The surface this binder covers is a patch of helices and loops on the probable GTP-binding protein EngB from Bacillota, where charged side chains lie among aromatic rings and exposed backbone. The binder is a 69-residue miniprotein that meets it with two helices. Every structure and outcome here is computed, and none has been measured.

Target sequence: MKIVKADFVISAVKTEQFPEDDRPEIVFCGKSNVGKSSLINYLLGRKKLAKTSSTPGKTQTINFFNINDKFRFVDLPGYGYAKVSKKKKSQWPKFIEHYFSSRKNIISAFVLVDIRRNISDDDRNMIKYIEYFGHVPQIILTKGDKLNQSDKVKARRKLSRELGVDEKNIFITSTLKKQGKYKIWDNLNFLFKENEFDIFVERVDG

Starting binder: MKILEGLTFEEAEIALLTFKSAYSAYGFRYRRDDRKGRATEEDEEIYKIMQDIFGQMAKEYDEMKEALQ

Predicted complex (target, then binder):
Amino acid sequence: MKIVKADFVISAVKTEQFPEDDRPEIVFCGKSNVGKSSLINYLLGRKKLAKTSSTPGKTQTINFFNINDKFRFVDLPGYGYAKVSKKKKSQWPKFIEHYFSSRKNIISAFVLVDIRRNISDDDRNMIKYIEYFGHVPQIILTKGDKLNQSDKVKARRKLSRELGVDEKNIFITSTLKKQGKYKIWDNLNFLFKENEFDIFVERVDG
Amino acid sequence: MKILEGLTFEEAEIALLTFKSAYSAYGFRYRRDDRKGRATEEDEEIYKIMQDIFGQMAKEYDEMKEALQ
Repeated sequence: MKIVKADFVISAVKTEQFPEDDRPEIVFCGKSNVGKSSLINYLLGRKKLAKTSSTPGKTQTINFFNINDKFRFVDLPGYGYAKVSKKKKSQWPKFIEHYFSSRKNIISAFVLVDIRRNISDDDRNMIKYIEYFGHVPQIILTKGDKLNQSDKVKARRKLSRELGVDEKNIFITSTLKKQGKYKIWDNLNFLFKENEFDIFVERVDG
Repeated sequence: MKILEGLTFEEAEIALLTFKSAYSAYGFRYRRDDRKGRATEEDEEIYKIMQDIFGQMAKEYDEMKEALQ
């Protein structure tokens, strides 16, 4: 299928608001300002579907998007926000834990990391959460245009060793250069098939 | 009793990565089968046992790593 419809469904603040159907879900995690909204829009060929949270200290939400009424992108709250109180930080992990523990339709979980930055403790904790629930974390290195090819190869290898994640689960993207989305869609198409969903997203321009 | 006791750091890392691979593969199949109504109570019990084992191994590995720093 080509992506012809991509709609915002809900910003959930509690478990009762999660969509109740069996559509497969692809989850996006990352620090605030890592470029998660830009990546989601790039993958979908959209400009303003996913939006960055604009206000520190606001209630953190899980945003659900329906794609061709067949599957969902799920945008988790950004972590590592310096202005978040200790009380809100402790409540954030429990809400995210409820998402992972309650959903049987998650087929992929991406952790976004800026290719030029070191893995943070928050990134490591998110990866550990994903692994604890029996998922394989997949890494998207953003802003790949900032490194030459040799440094990209080194970055993937270093990250694979440091995190214990297979290199085939580490993707490099640039939303600026419009690079890297086809390998991500190839991976998602494989996961749709392996999860017994009749879903195949064709390569699209943009 | 600790799962990684008596292992070197390198041996513990191999054990953790090996079990993580098996746990992730089982988790994938279990969630697919559960979603399709094919999972048994035994399948769920095995998944929870593997989750508990993985959680304990990961904790012990992190403690070993901190002790080396």

Residues numbered above 100 are the target's, and lower numbers are the binder's unless stated otherwise. Each design is compared with the reference, the best design so far, which begins as the starting binder.

If we introduce R31D+R35E, should we expect the binder to improve? No, expect a steep decline. In the reference, these first-helix arginines hydrogen-bond to the target's backbone, Arg31 at Phe133 and Gly134, Arg35 at Lys104 and Asn195. Acidic side chains cannot donate such bonds, a likely reason why no convincing bound structure emerges.

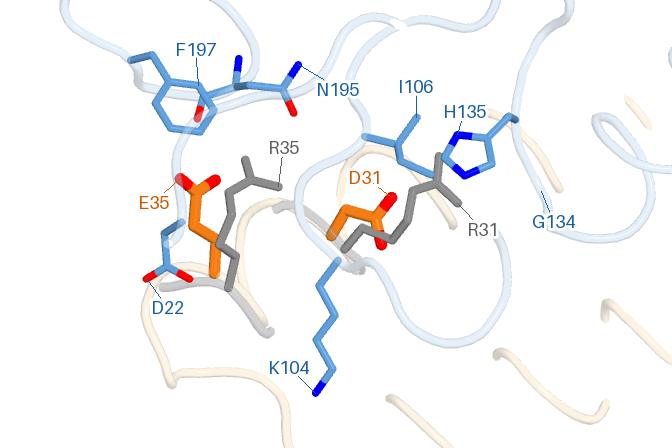
R31D+R35E is laid onto the reference pose near Lys104, Gly134, His135 and Asn195, with old side chains gray, new ones orange and target residues blue. In every panel, a dashed line is a polar contact in that particular model; some don't hold up in repeat predictions, and the text doesn't count them.

With S24Y+F54Y, does the binder hold on any differently? Yes, it is predicted to lose hold. Ser24 only grazes Gly134, His135 and Val136, whereas Tyr24 presses against them. Both new tyrosines hydrogen-bond to Glu131, but Lys20 stops packing there and Arg31 loses its bond to His135. The added bulk may displace established contacts.

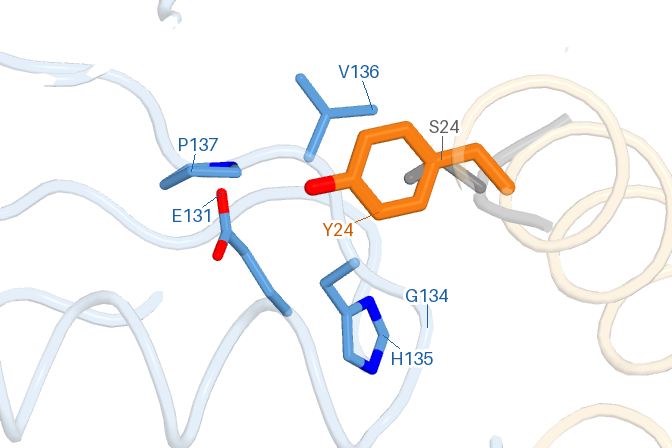
S24Y is shown with the target's Glu131, Gly134, His135 and Val136.

Does L17A+R35K tighten or loosen binding? It loosens it greatly, by the look of the prediction. Neither leucine nor alanine at 17 steadily touches the target. Lys35 keeps the charge, a bond to Asn195 and contact with Phe197, but loses the backbone bonds to Lys104 and Asn195. Arginine's branched, hydrogen-rich tip probably matters, though Leu17 could also help support the helix.

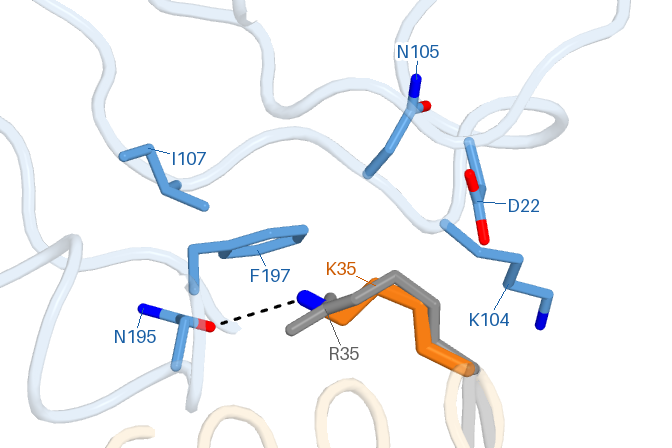
R35K is shown with the target's Lys104, Asn105, Asn195 and Phe197.

Would R38A+Q51Y tend to improve or spoil binding? It is predicted to spoil it badly. Ala38, in the binder's loop, gives up the salt bridge to Glu196, and Lys36 forms one at the cost of its own backbone bond there. On the second helix, Tyr51 adds packing on Phe133 but loses glutamine's bond to the Tyr132 backbone. Either swap could be responsible.

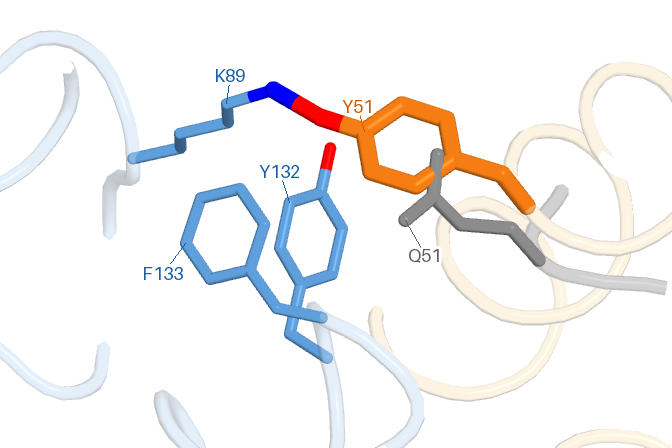
Q51Y is shown with the target's Lys89, Tyr132 and Phe133.

What is your call on E13R+S24A: keep, cut or indifferent? Keep; predicted binding improves, and this design becomes the reference. Glu13 has no lasting contact, while the longer Arg13 reaches the backbone of Arg161. Ala24, like serine, just brushes the target near Gly134, and alanine generally favors a helix. Both changes are plausible contributors.

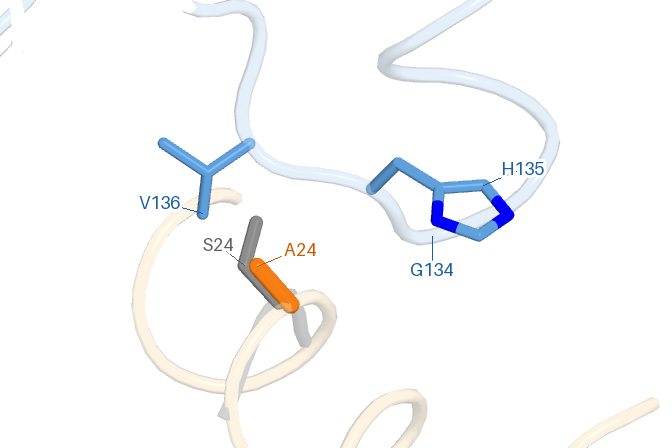
S24A is shown with the target's Gly134, His135 and Val136.

Is R31M+Q69E harmful or helpful to the complex? Harmful, the prediction says. Met31 still rests against His135, but cannot make arginine's hydrogen bonds to that residue or to the Phe133 and Gly134 backbone. Position 69 stays clear of the target with either side chain, so the missing bonds are the likelier cause.

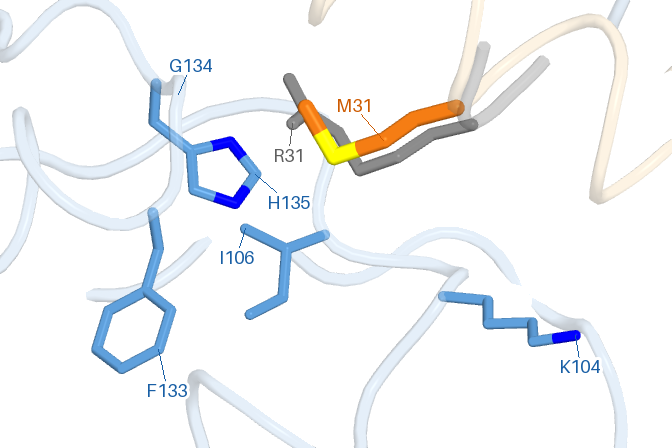
R31M is shown with the target's Phe133, Gly134 and His135.

Should we expect an improvement from A24H+R35E? No, expect a large decline. Glu35 still touches Phe197, but forfeits arginine's hydrogen bonds and brings a negative charge near the target's Asp22, where repulsion is likely. His24 gains packing and a bond to the Glu131 backbone, while Arg13 loses its bond to Arg161 and Arg31 its bond to Phe133.

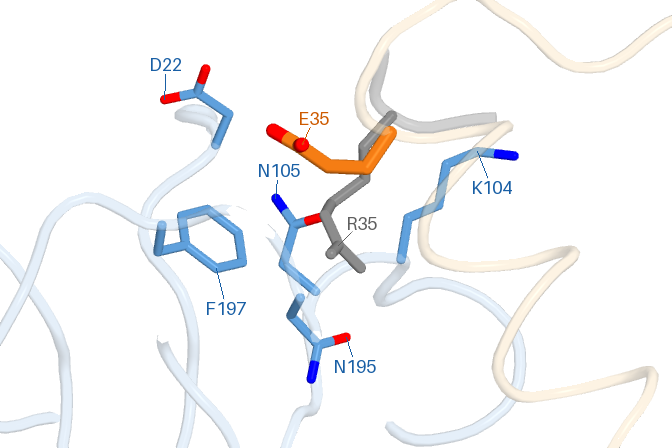
R35E is shown with the target's Asp22, Lys104, Asn195 and Phe197.

Does A24H+R38N change the binder's hold? Yes, the modelled hold is much weaker. Asn38 no longer reaches Glu196, and Lys36 again trades its backbone bond for a salt bridge. His24 makes its extra contacts, and the same bonds from Arg13 and Arg31 disappear. That repetition suggests the ring nudges the first helix out of place.

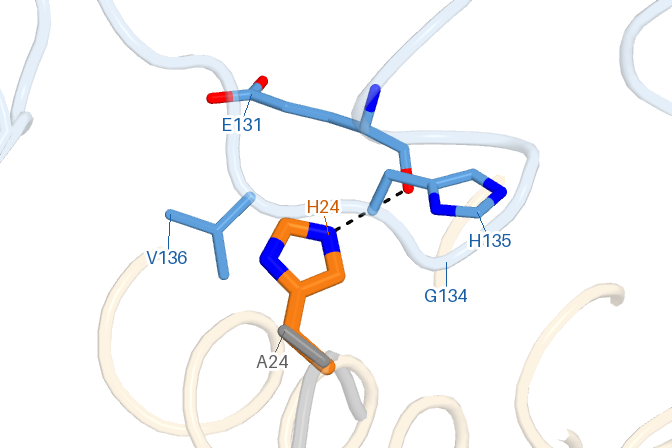
A24H is shown with the target's Glu131, Gly134, His135 and Val136.

With K20H+D34S, is binding tightened or loosened? Tightened, as modelled, so both swaps join the reference. His20 exchanges lysine's salt bridge with Glu131 and bond to the Gly164 backbone for bonds to the backbone of Glu131 and His135. Ser34 replaces a salt bridge to Lys104 with a hydrogen bond, and Tyr30 and Arg31 now pack against that lysine. A closer fit may outweigh the lost charge pairs, though we cannot divide the credit.

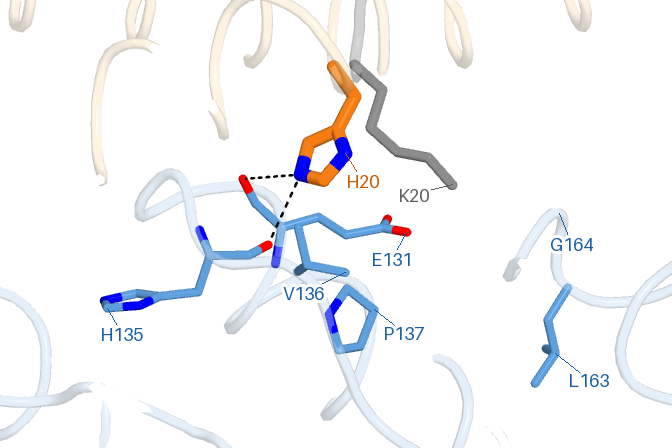
K20H is shown with the target's Glu131, His135, Val136 and Gly164.

Do you think L17V+A24L improves or spoils binding? The prediction is that it spoils it severely. Leu17 touches Gly164 in the current reference, and the shorter valine does not. Leu24 packs against Gly134 through Val136, yet the backbone bonds made by Arg13 and His20 vanish, as though the larger side chain props the helix away.

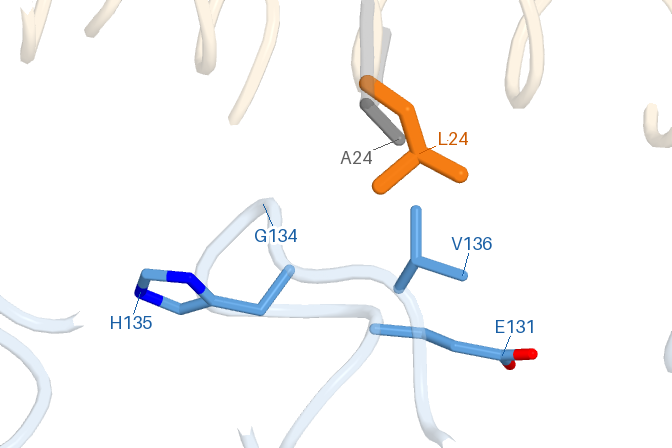
A24L is shown with the target's Glu131, Gly134, His135 and Val136.

Keep, cut or indifferent for R13K+A24I? Cut; computed binding worsens. Lys13 fails to maintain arginine's bond to Arg161. Ile24 packs where alanine only brushes, and again His20 loses its backbone bonds, while Leu17 leaves Gly164. Crowding at 24 would explain the resemblance to the leucine design.

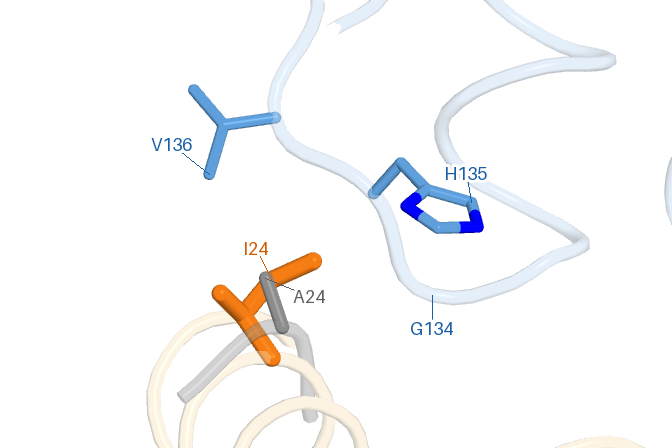
A24I is shown with the target's Gly134, His135 and Val136.

Does Y30K+R32N help or harm the complex? It is predicted to do considerable harm. Tyr30 packs on and hydrogen-bonds to Lys104, and Lys30 does neither, perhaps because like charges repel. Asn32 retains the bond to the Glu194 backbone but lets go of Glu196. Between them, Arg31 loses its backbone bonds to Phe133 and Gly134, which may be the greater cost.

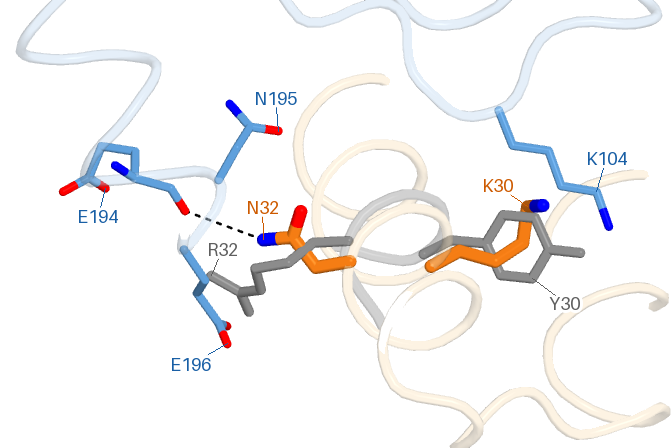
Y30K+R32N is shown with the target's Lys104, Glu194, Asn195 and Glu196.

If we make Y23K+A24L, should the binder improve? No, expect a sharp decline. Tyr23 lies against Tyr132, Phe133 and Gly134 and bonds to the backbone there, a role that flexible, charged lysine seems ill suited to fill. The variant has no reliable pose to inspect, and because Leu24 has already appeared in a poor design, we cannot blame lysine alone.

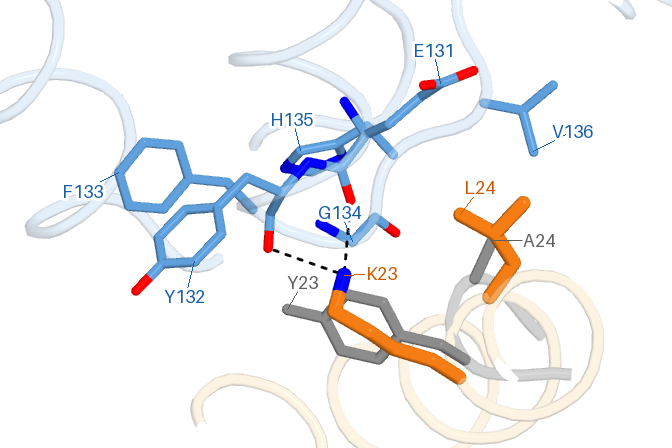
Y23K+A24L is shown with the target's Tyr132, Phe133, Gly134 and His135.

Does the binder grip any differently with R32E+R38F? Yes, it is predicted to lose much of its grip. Both arginines form salt bridges with Glu196 in the reference. The swaps remove both and put an acid at 32, where it would face Glu194 and Glu196. Repulsion is a reasonable guess, but no bound arrangement is trustworthy enough to show it.

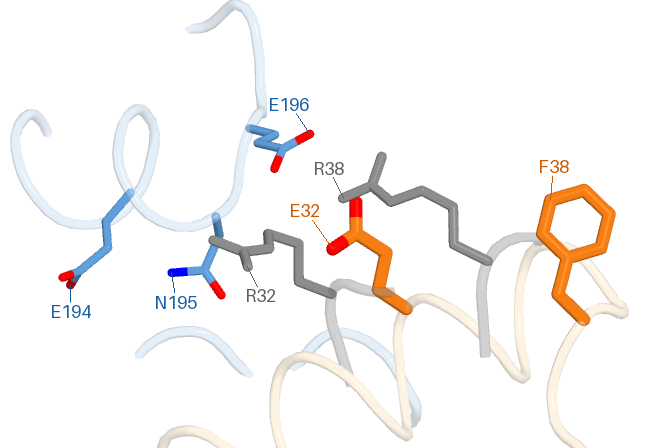
R32E+R38F is shown with the target's Glu194, Asn195 and Glu196.

Is binding tighter or looser with F28R+Q51R? Seemingly neither, in the prediction, so the reference stands. Arg28 keeps phenylalanine's contact with Asn195 but not Glu194, and Arg51 lies against Tyr132 without glutamine's backbone bond. Arg32 and Arg35 also give up hydrogen bonds. The contacts do not explain why these losses cost so little.

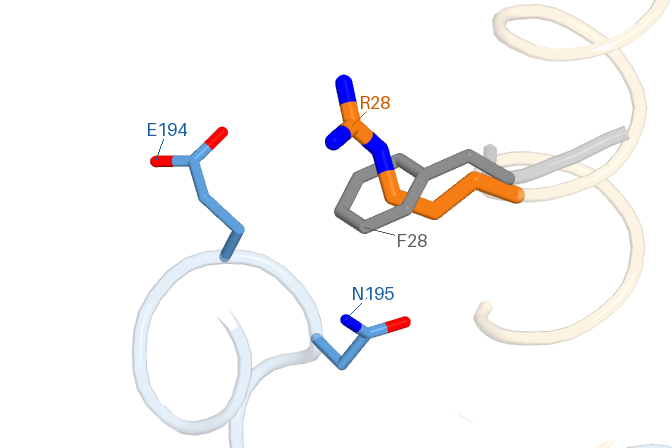
F28R is shown with the target's Glu194 and Asn195.

Would R13M+R32L improve binding or spoil it? It seems to do neither, as computed, and we keep the reference. Met13 merely skims Arg161, and Leu32 packs on Glu196 without arginine's polar bonds. Arg38 loses its salt bridge to Glu196 and Ser34 its bond to Lys104, but Lys36 pairs with Glu196 and may partly compensate. Arginine thus looks dispensable at 13 and 32, at least in this combination.

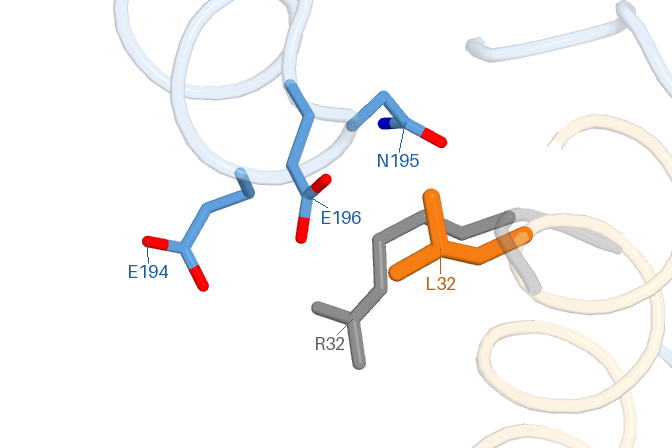
R32L is shown with the target's Glu194, Asn195 and Glu196.

Where do you stand on K36P+F54L: keep, cut or indifferent? Cut; predicted binding falls a long way. Pro36 loses lysine's packing and backbone bond at Glu196, and proline may distort the end of the first helix. Leu54 still touches Glu131 but, unlike phenylalanine, misses Tyr132. His20 also loses its bond to Glu131, so the damage may be shared.

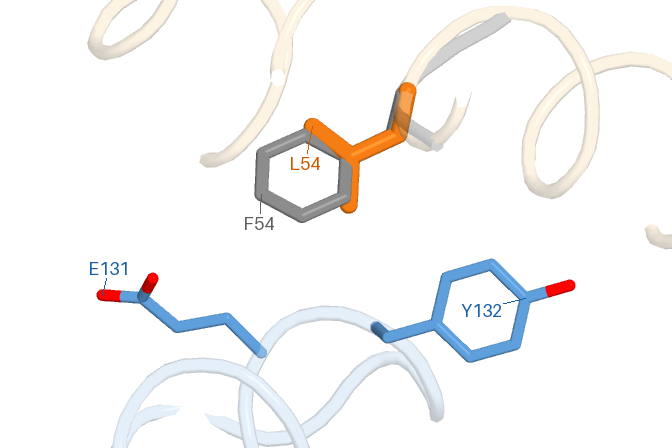
F54L is shown with the target's Glu131 and Tyr132.

The best design overall carries E13R+K20H+S24A+D34S. It is predicted to bind far better than the starting binder, and its interface is modelled with confidence.

Final binder: MKILEGLTFEEARIALLTFHSAYAAYGFRYRRDSRKGRATEEDEEIYKIMQDIFGQMAKEYDEMKEALQ

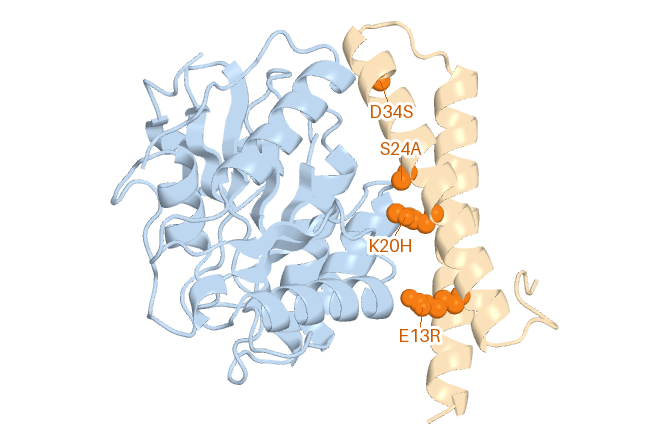
The final complex shows the target in pale blue and the binder in pale orange, with side chains that differ from the start as orange spheres.

What, then, does this target want? The predictions favor hydrogen-bond donors that reach its exposed backbone: arginine at 31 for Phe133 and Gly134, arginine at 35 for Lys104 and Asn195, and His20 and Tyr23 along the stretch from Glu131 to His135. They favor a small residue at 24, since every design with a larger one fares worse despite its added packing. Tyr30 and Ser34 suit Lys104, Phe54 suits Glu131 and Tyr132, and Leu17 is best left unshortened.

Near Glu196, the predictions favor retaining Lys36 and Arg38, although the salt bridge can pass from one to the other. Positions 13, 28, 32 and 51 tolerate some alternatives. Because every swap comes paired with another, these preferences are inferences, but the predictions point toward avoiding acids at 31, 32 and 35, lysine at 23, 30 and 35, proline at 36 and bulk at 24.